# Substitutions in a minibinder against a bacterial outer membrane lipoprotein-sorting protein

The starting design was a 68-residue helical minibinder that lay with its third helix against a bacterial outer membrane lipoprotein-sorting protein.

Target sequence: MKNTLILFYAVFLIFSSYGASRADELSDLLNQVEKLNITIKGYTLGRALSQEQKTKAAKNIINDPALDPETGIYKFKHENLYVTADKLNHRVIIIYEQYEKLPYKKMQDIVGNLFFIFGDPTVMAHEKIIYWAYDNKGRISENKFRSIKDNKEKLQVLAYVKLNSDTKIMELKNSQDNNKGDIYYIISSDPVLKLIKSRQAEYQTESTMQ

Starting binder sequence: MDILDEFLEYIRNNDLSKEELKEAYKEAVRRMRASGYPPNQIAGAKYFARKALSPYLSPDDLEELSKV

A model of the two together, with the target as the first chain:
């Protein structure tokens, strides 16, 4: 009887540990991302939606063919903001805005707002692409990024804000000529997306086996 | 025409000392605030002004200016 009880306890611990380990891994990663407080228009990367936000999401679902509906994520629109969240925990996975044929003055406002919210960027590429990259300690400064690159070290990015403009940022001031362009920004976490894609692949394999 | 453009022109066309460069930056920021520039425009303009100063000032100097 004692040996049988010990065996059940050991088996129970193994199953609980295995299942909890995967759920804990996603939850722990999202907790780390949430602590970075990467927030725009009331949505914080890694944070669970409020009840009001869930109600708004349910009424504004976007059927995105690039997102497999069996993956356990969903996308919705709130004004000009597109938000992707996990179906199980309702935590924010991706945030983005996208504009086409936008007057340069409006594009300049968008860029300025990101500087105001997120501070100095980590790097600007080609005068058109701006990154605010975050590790587990916060935003990676330009000096830290350069030091990592110069020492050929691996950059550990937990989350980022990426802005892409079709026009050089300093040229947006030339708004007098009815100049227009395309601009978007995206907020996401590659480690979180990889873990969710891993979960998606497992669902597809299990489904096919039946 | 705008305050950032005037600042950039000024430092390009004059051989300023490090202290004169720092004072020019502080004056440009003060003028933007006094002129009622929106906070988001000031945030971007400060970044580009410091990038233009980076060939002349140490990282410590630039860090000091970032707090202005």
């Amino acid at each position: 009887m004692k040996n049988t009880l010990i065996l059940f306890y050991a088996v129970f611990l193994i199953f609980s540990s295995y299942g909890a380990s995967r759920a804990d891994e996603l939850s722990d990663l999202l907790n780390q991302v949430e602590k970075l407080n990467i927030t725009i228009k009331g949505y914080t990367l890694g944070r669970a939606l409020s009840q009001e936000q869930k109600t708004k999401a349910a009424k504004n679902i976007i059927n995105d063919p690039a997102l497999d509906p069996e993956t356990g994520i969903y996308k919705f629109k709130h004004e000009n903001l597109y938000v992707t969240a996990d179906k199980l925990n309702h935590r924010v996975i991706i945030i983005y805005e996208q504009y086409e044929k936008l007057p340069y003055k409006k594009m300049q406002d968008i860029v300025g707002n990101l500087f105001f919210i997120f501070g100095d960027p980590t790097v600007m590429a080609h005068e058109k692409i701006i990154y605010w990259a975050y590790d587990n300690k916060g935003r990676i400064s330009e000096n830290k990024f350069r030091s990592i690159k110069d020492n050929k070290e691996k950059l550990q990015v937990l989350a980022y804000v990426k802005l892409n403009s079709d026009t050089k940022i300093m040229e947006l001031k030339n708004s007098q000529d009815n100049n227009k362009g395309d601009i978007y920004y995206i907020i996401s976490s590659d480690p979180v997306l990889k873990l969710i894609k891993s979960r998606q692949a497992e669902y597809q394999t299990e489904s096919t086996m039946q | 025409m705008d305050i950032l453009d005037e600042f950039l022109e000024y430092i390009r066309n004059n051989d300023l000392s490090k202290e004169e460069l720092k004072e020019a930056y502080k004056e440009a920021v003060r003028r933007m605030r006094a002129s009622g520039y929106p906070p988001n425009q000031i945030a971007g303009a400060k970044y580009f002004a410091r990038k233009a100063l980076s060939p002349y000032l140490s990282p410590d100097d630039l860090e000091e200016l970032s707090k202005v």

Binder helix 3 ran across a largely hydrophobic patch formed by the target's Phe115, Phe116, Pro121, Met124, Ile169 and Met170, and made polar contacts with the target's Asp109, Asp120 and Glu142. From helix 1, binder Leu4 and Asp5 reached target Met170 and Lys173, respectively.

All structures and binding effects described here were computed, not measured. Each candidate carried one substitution and was compared with its parent, the best design up to that point.

## 1. Gly44→Leu

Binder Gly44, in helix 3, only grazed target Phe115. The Gly44→Leu substitution was predicted to boost affinity greatly.

The leucine settled against target Gly112, Phe115 and Met170. Several other contacts shifted, and binder Asp5 lost its salt bridge to target Lys173. Leucine probably filled a hydrophobic space that glycine had left empty, and its stronger helix preference may also have helped. This candidate became the parent.

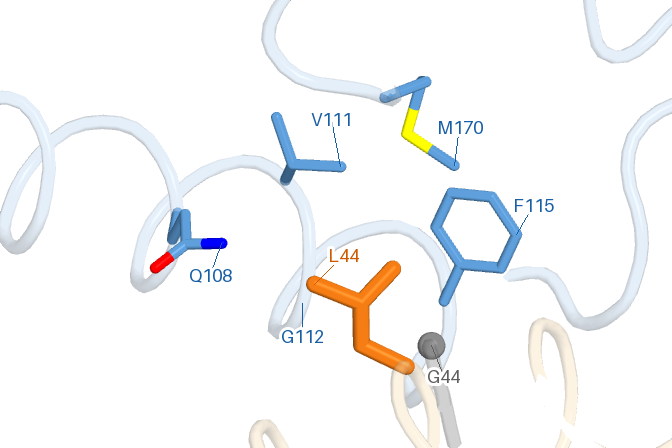
Gly44→Leu, with the old residue in gray, the new side chain in orange, and target residues including Gly112, Phe115 and Met170 in blue. Here and below, any dashes link polar atoms that lie close in one sampled model; the description keeps to bonds found in a majority of the models.

## 2. Asp5→Glu

In the new parent, binder Asp5 in helix 1 had no stable partner on the target. Changing it to glutamate had essentially no effect on modelled binding.

The longer side chain kept the same charge and found no partner either, so Asp5 stayed.

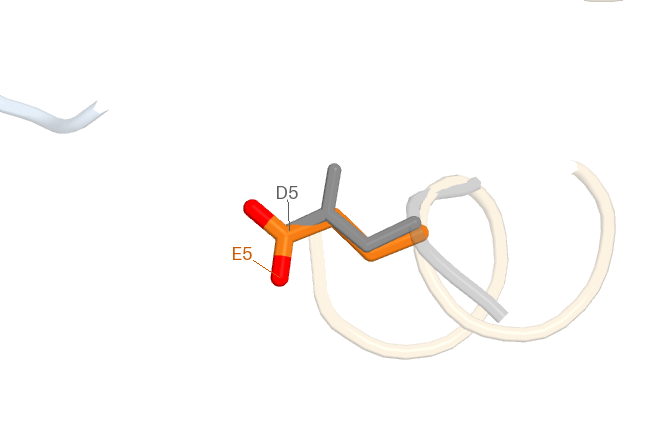
Asp5→Glu, with no target residue near enough to be drawn.

## 3. Arg50→Ile

Binder Arg50, in helix 3, formed a salt bridge with target Asp120. With isoleucine in its place, predicted binding suffered badly.

Isoleucine made no lasting contact with the target. A short, nonpolar side chain cannot pair with a carboxylate, and its β-branching may have added a cost within the helix. The parent kept Arg50.

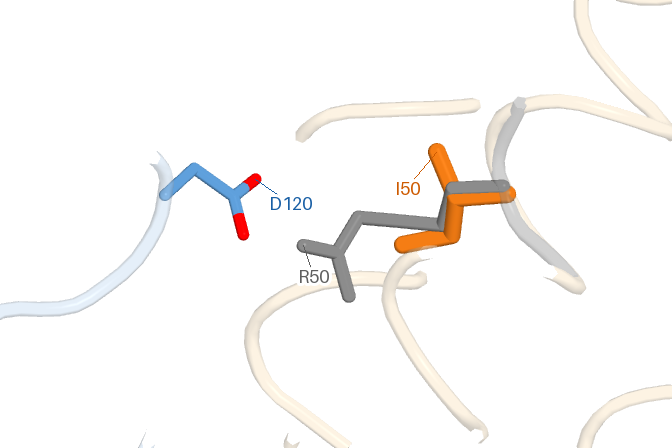
Arg50→Ile beside target Asp120.

## 4. Phe48→Leu

Binder Phe48, also in helix 3, rested on target Met170 and Leu172. The Phe48→Leu substitution left computed affinity about where it was.

Leucine held on to target Met170 but not Leu172. Binder Leu44 and Tyr47 came away from that methionine, while binder Met1 and Asp5 picked up target Lys173. The aromatic ring seemed dispensable, but the substitution was not carried forward.

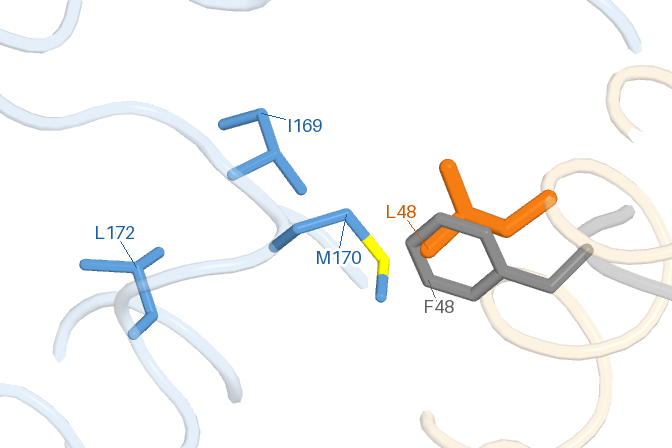
Phe48→Leu with target Ile169, Met170 and Leu172.

## 5. Arg50→Ser

This candidate put serine in place of binder Arg50, the partner of target Asp120. The predicted effect on binding was unfavorable.

Serine formed no persistent contact. Its hydroxyl can donate a hydrogen bond, but the side chain was presumably too short to reach the aspartate and offered no charge to attract it. The candidate was dropped.

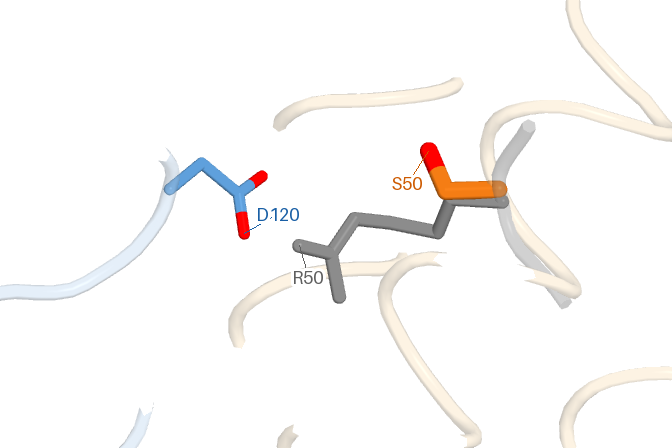
Arg50→Ser near target Asp120.

## 6. Arg50→Asn

Asparagine was tried next at binder position 50, where arginine bridged to target Asp120. On this substitution, modelled binding weakened.

The neutral amide had no stable hold on the target, which suggested that polarity alone could not replace a long, positively charged side chain. Arginine remained.

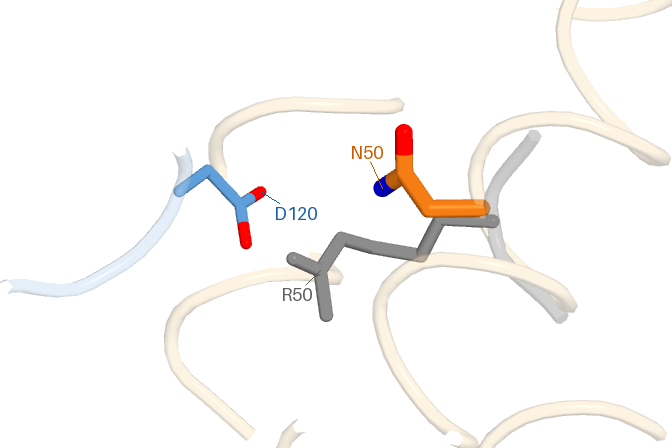
Arg50→Asn shown with target Asp120.

## 7. Leu44→Arg

Binder Leu44 sat against target Gly112, Phe115 and Met170. The Leu44→Arg substitution was predicted to leave affinity roughly intact.

Arginine lay along target Gln108, Val111 and Phe115. Helix 1 regained its contacts with target Met170 and Lys173, while binder Tyr47 and Phe48 gave up some packing. The long aliphatic part of arginine may have stood in for leucine. With no clear gain, Leu44 stayed.

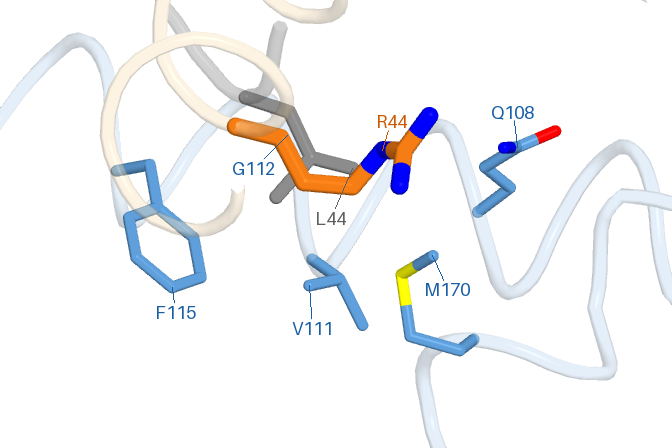
Leu44→Arg among target Gln108, Val111, Gly112, Phe115 and Met170.

## 8. Ser66→Lys

Binder Ser66, in helix 4, had no regular contact with the target. Lysine at this position was computed to be favorable for binding.

It formed a salt bridge with target Asp120, joining binder Arg50 at that carboxylate. Binder Leu4 and Asp5 re-engaged target Met170 and Lys173, and binder Asn40 gained a hydrogen bond to target Asn113, although helix 3 lost some packing on target Met170 and Leu172. The new charge pair was the likeliest cause, since similar secondary shifts had come without benefit in candidates 4 and 7. This design, carrying Leu44 and Lys66, became the parent.

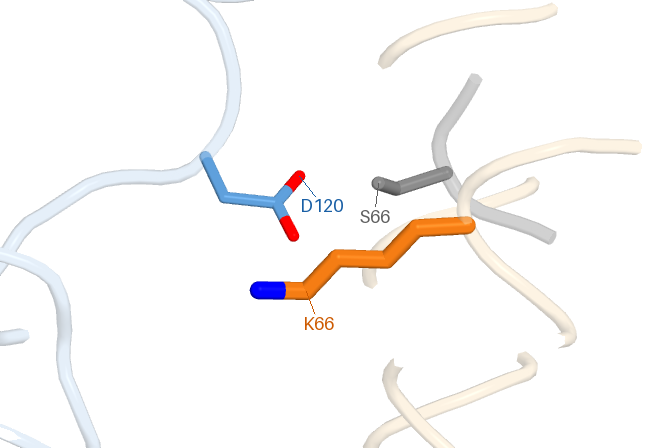
Ser66→Lys with target Asp120.

## 9. Arg50→Lys

Binder Arg50 now shared target Asp120 with binder Lys66. When the arginine was exchanged for lysine, predicted binding suffered.

Lys50 still made the salt bridge, so charge alone was evidently not enough. The helix 1 contacts and the hydrogen bond gained in candidate 8 disappeared, while the earlier helix 3 packing returned. Arginine's longer reach and flat guanidinium group may have suited the aspartate better. Arg50 was retained.

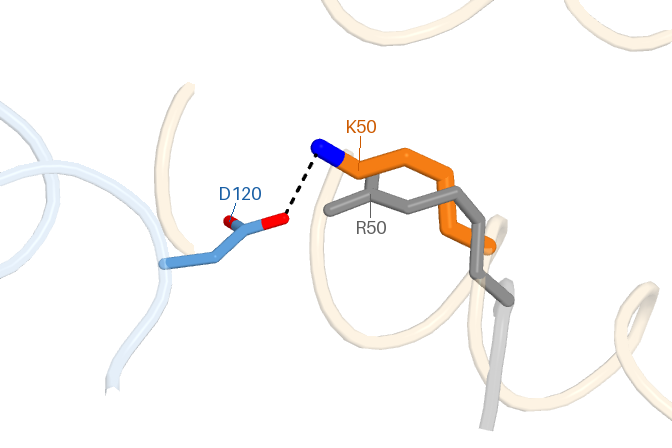
Arg50→Lys next to target Asp120.

## 10. Leu8→Ile

Binder Leu8, in helix 1, just brushed target Met170. The Leu8→Ile substitution made little difference to expected affinity.

Isoleucine touched the methionine just as lightly, as might be expected for similar side chains at the edge of an interface. The parent was unchanged.

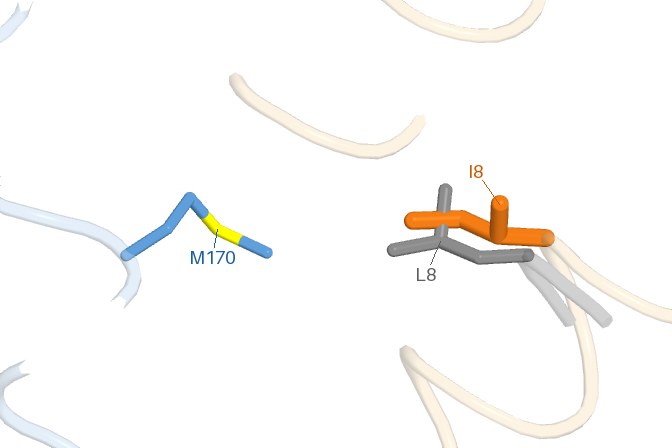
Leu8→Ile near target Met170.

## 11. Glu63→His

Binder Glu63, in helix 4, made only glancing contact with target Asn143. Histidine here was unfavorable for modelled binding.

It made no stable contact, and the rest of the interface held, so the contacts did not explain the loss. Glu63 was kept.

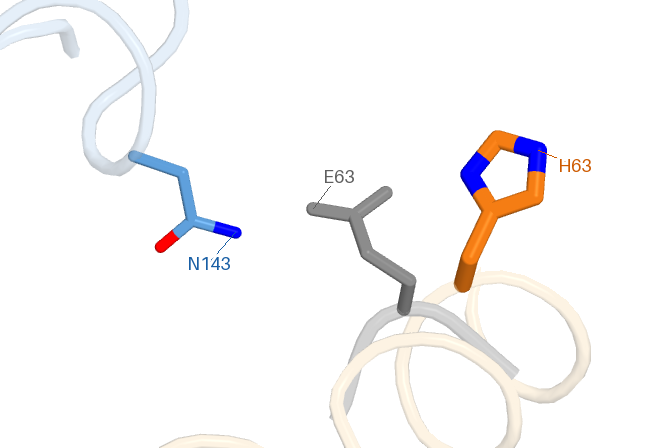
Glu63→His with target Asn143.

## 12. Glu63→Tyr

Tyrosine then replaced the same binder glutamate at the fringe of target Asn143. With this substitution, computed binding declined.

Tyrosine found no partner. Binder Asn40 lost its hydrogen bond to target Asn113, and binder Lys66 ended up near the like-charged target Arg139. Those changes may have contributed, but histidine had fared poorly without them, so glutamate possibly supported helix 4 or the local charge balance. The candidate was set aside.

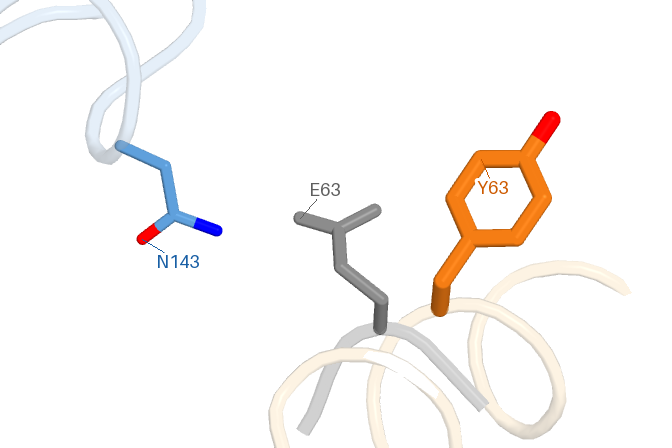
Glu63→Tyr beside target Asn143.

## 13. Pro39→Glu

Binder Pro39, early in helix 3, leaned on target Phe116. The Pro39→Glu substitution spared affinity in the prediction.

Glutamate met the same ring, presumably through its methylene groups, so this contact did not appear to require proline. Without an advantage, the substitution was not adopted.

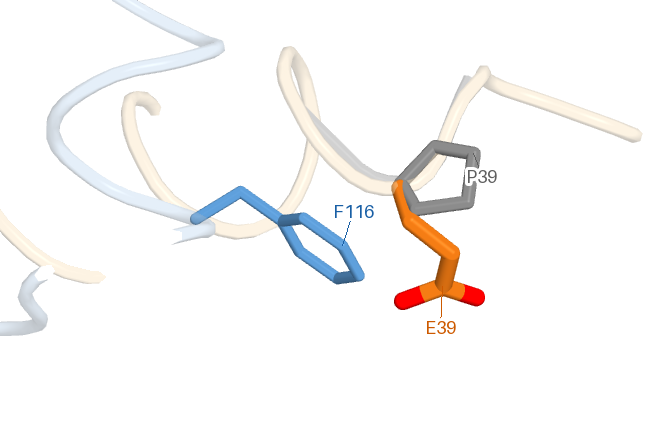
Pro39→Glu with target Phe116.

## 14. Leu44→Gln

In this parent, binder Leu44 nestled among target Val111, Gly112, Phe115 and Ile169. Glutamine in its place was predicted to be unfavorable.

Of those target residues it retained only Phe115. Binder Asn40 also lost packing against target Asn113, though binder Asp2 gained a salt bridge to target Lys173. Glutamine probably put a polar amide where leucine, and even arginine with its longer stem, could offer hydrocarbon. Leu44 remained.

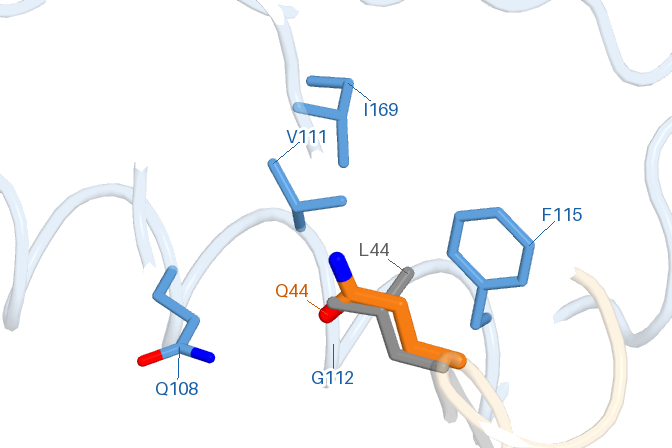
Leu44→Gln among target Gln108, Val111, Gly112, Phe115 and Ile169.

## 15. Ala43→Leu

The methyl group of binder Ala43, in helix 3, lay against target Phe115 and Phe116. With leucine there, modelled binding fell sharply.

Leucine touched both rings, but binder Pro39 lost target Phe116, and helix 1 traded its contacts for different ones. The likely reading was that alanine already filled the available space, and extra bulk forced the binder to sit differently. The parent kept Ala43.

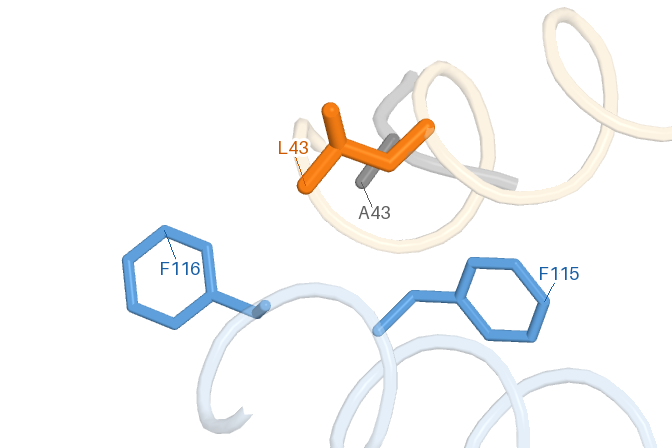
Ala43→Leu with target Phe115 and Phe116.

## 16. Tyr47→Trp

Binder Tyr47, in the middle of helix 3, contacted target Phe115, Asp120, Pro121 and Met124. The Tyr47→Trp substitution was predicted to compromise affinity severely.

Tryptophan kept the hydrophobic partners but lost target Asp120. Binder Leu4, Gln41 and Leu44 also lost their packing on target Met170, Gln108 and Ile169, respectively. The wider indole probably fitted this site poorly and unsettled the surrounding interface. Tyr47 stayed.

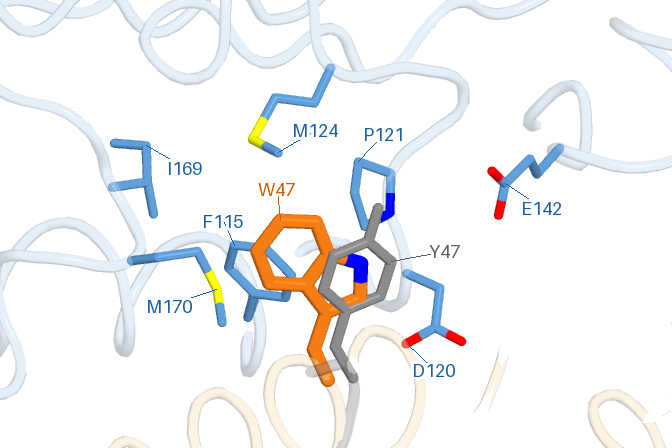
Tyr47→Trp with surrounding target residues, including Phe115, Asp120, Pro121 and Met124.

## The final design and what the target wants

The best design was candidate 8, which combined Gly44→Leu and Ser66→Lys. It was predicted to bind far better than the starting design, and its interface was modelled with confidence.

Final binder sequence: MDILDEFLEYIRNNDLSKEELKEAYKEAVRRMRASGYPPNQIALAKYFARKALSPYLSPDDLEELKKV

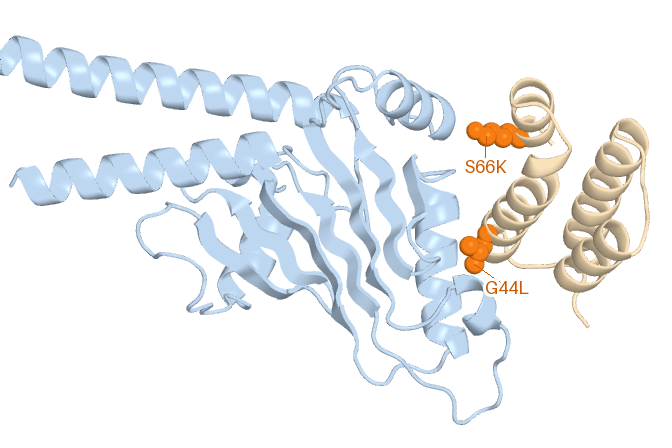
The final complex, with the target in pale blue, the binder in pale orange, and the substituted Leu44 and Lys66 side chains as orange spheres.

The predictions favored a closely fitted helix 3 over target Phe115, with a small alanine at binder position 43, leucine at 44 and tyrosine at 47. Arginine was tolerated at 44, whereas glycine and glutamine did worse. They also favored positive charge around target Asp120, supplied by arginine specifically at binder position 50 and by lysine at 66.

Binder Asn40, Gln41 and Lys51 provided further polar contacts but were never varied. Binder positions 5, 8, 39 and 48 each accepted the one alternative tried. The changes to avoid in the binder, according to the predictions, were extra bulk at 43 or 47, loss of hydrocarbon at 44, replacement of Arg50, and histidine or tyrosine in place of Glu63.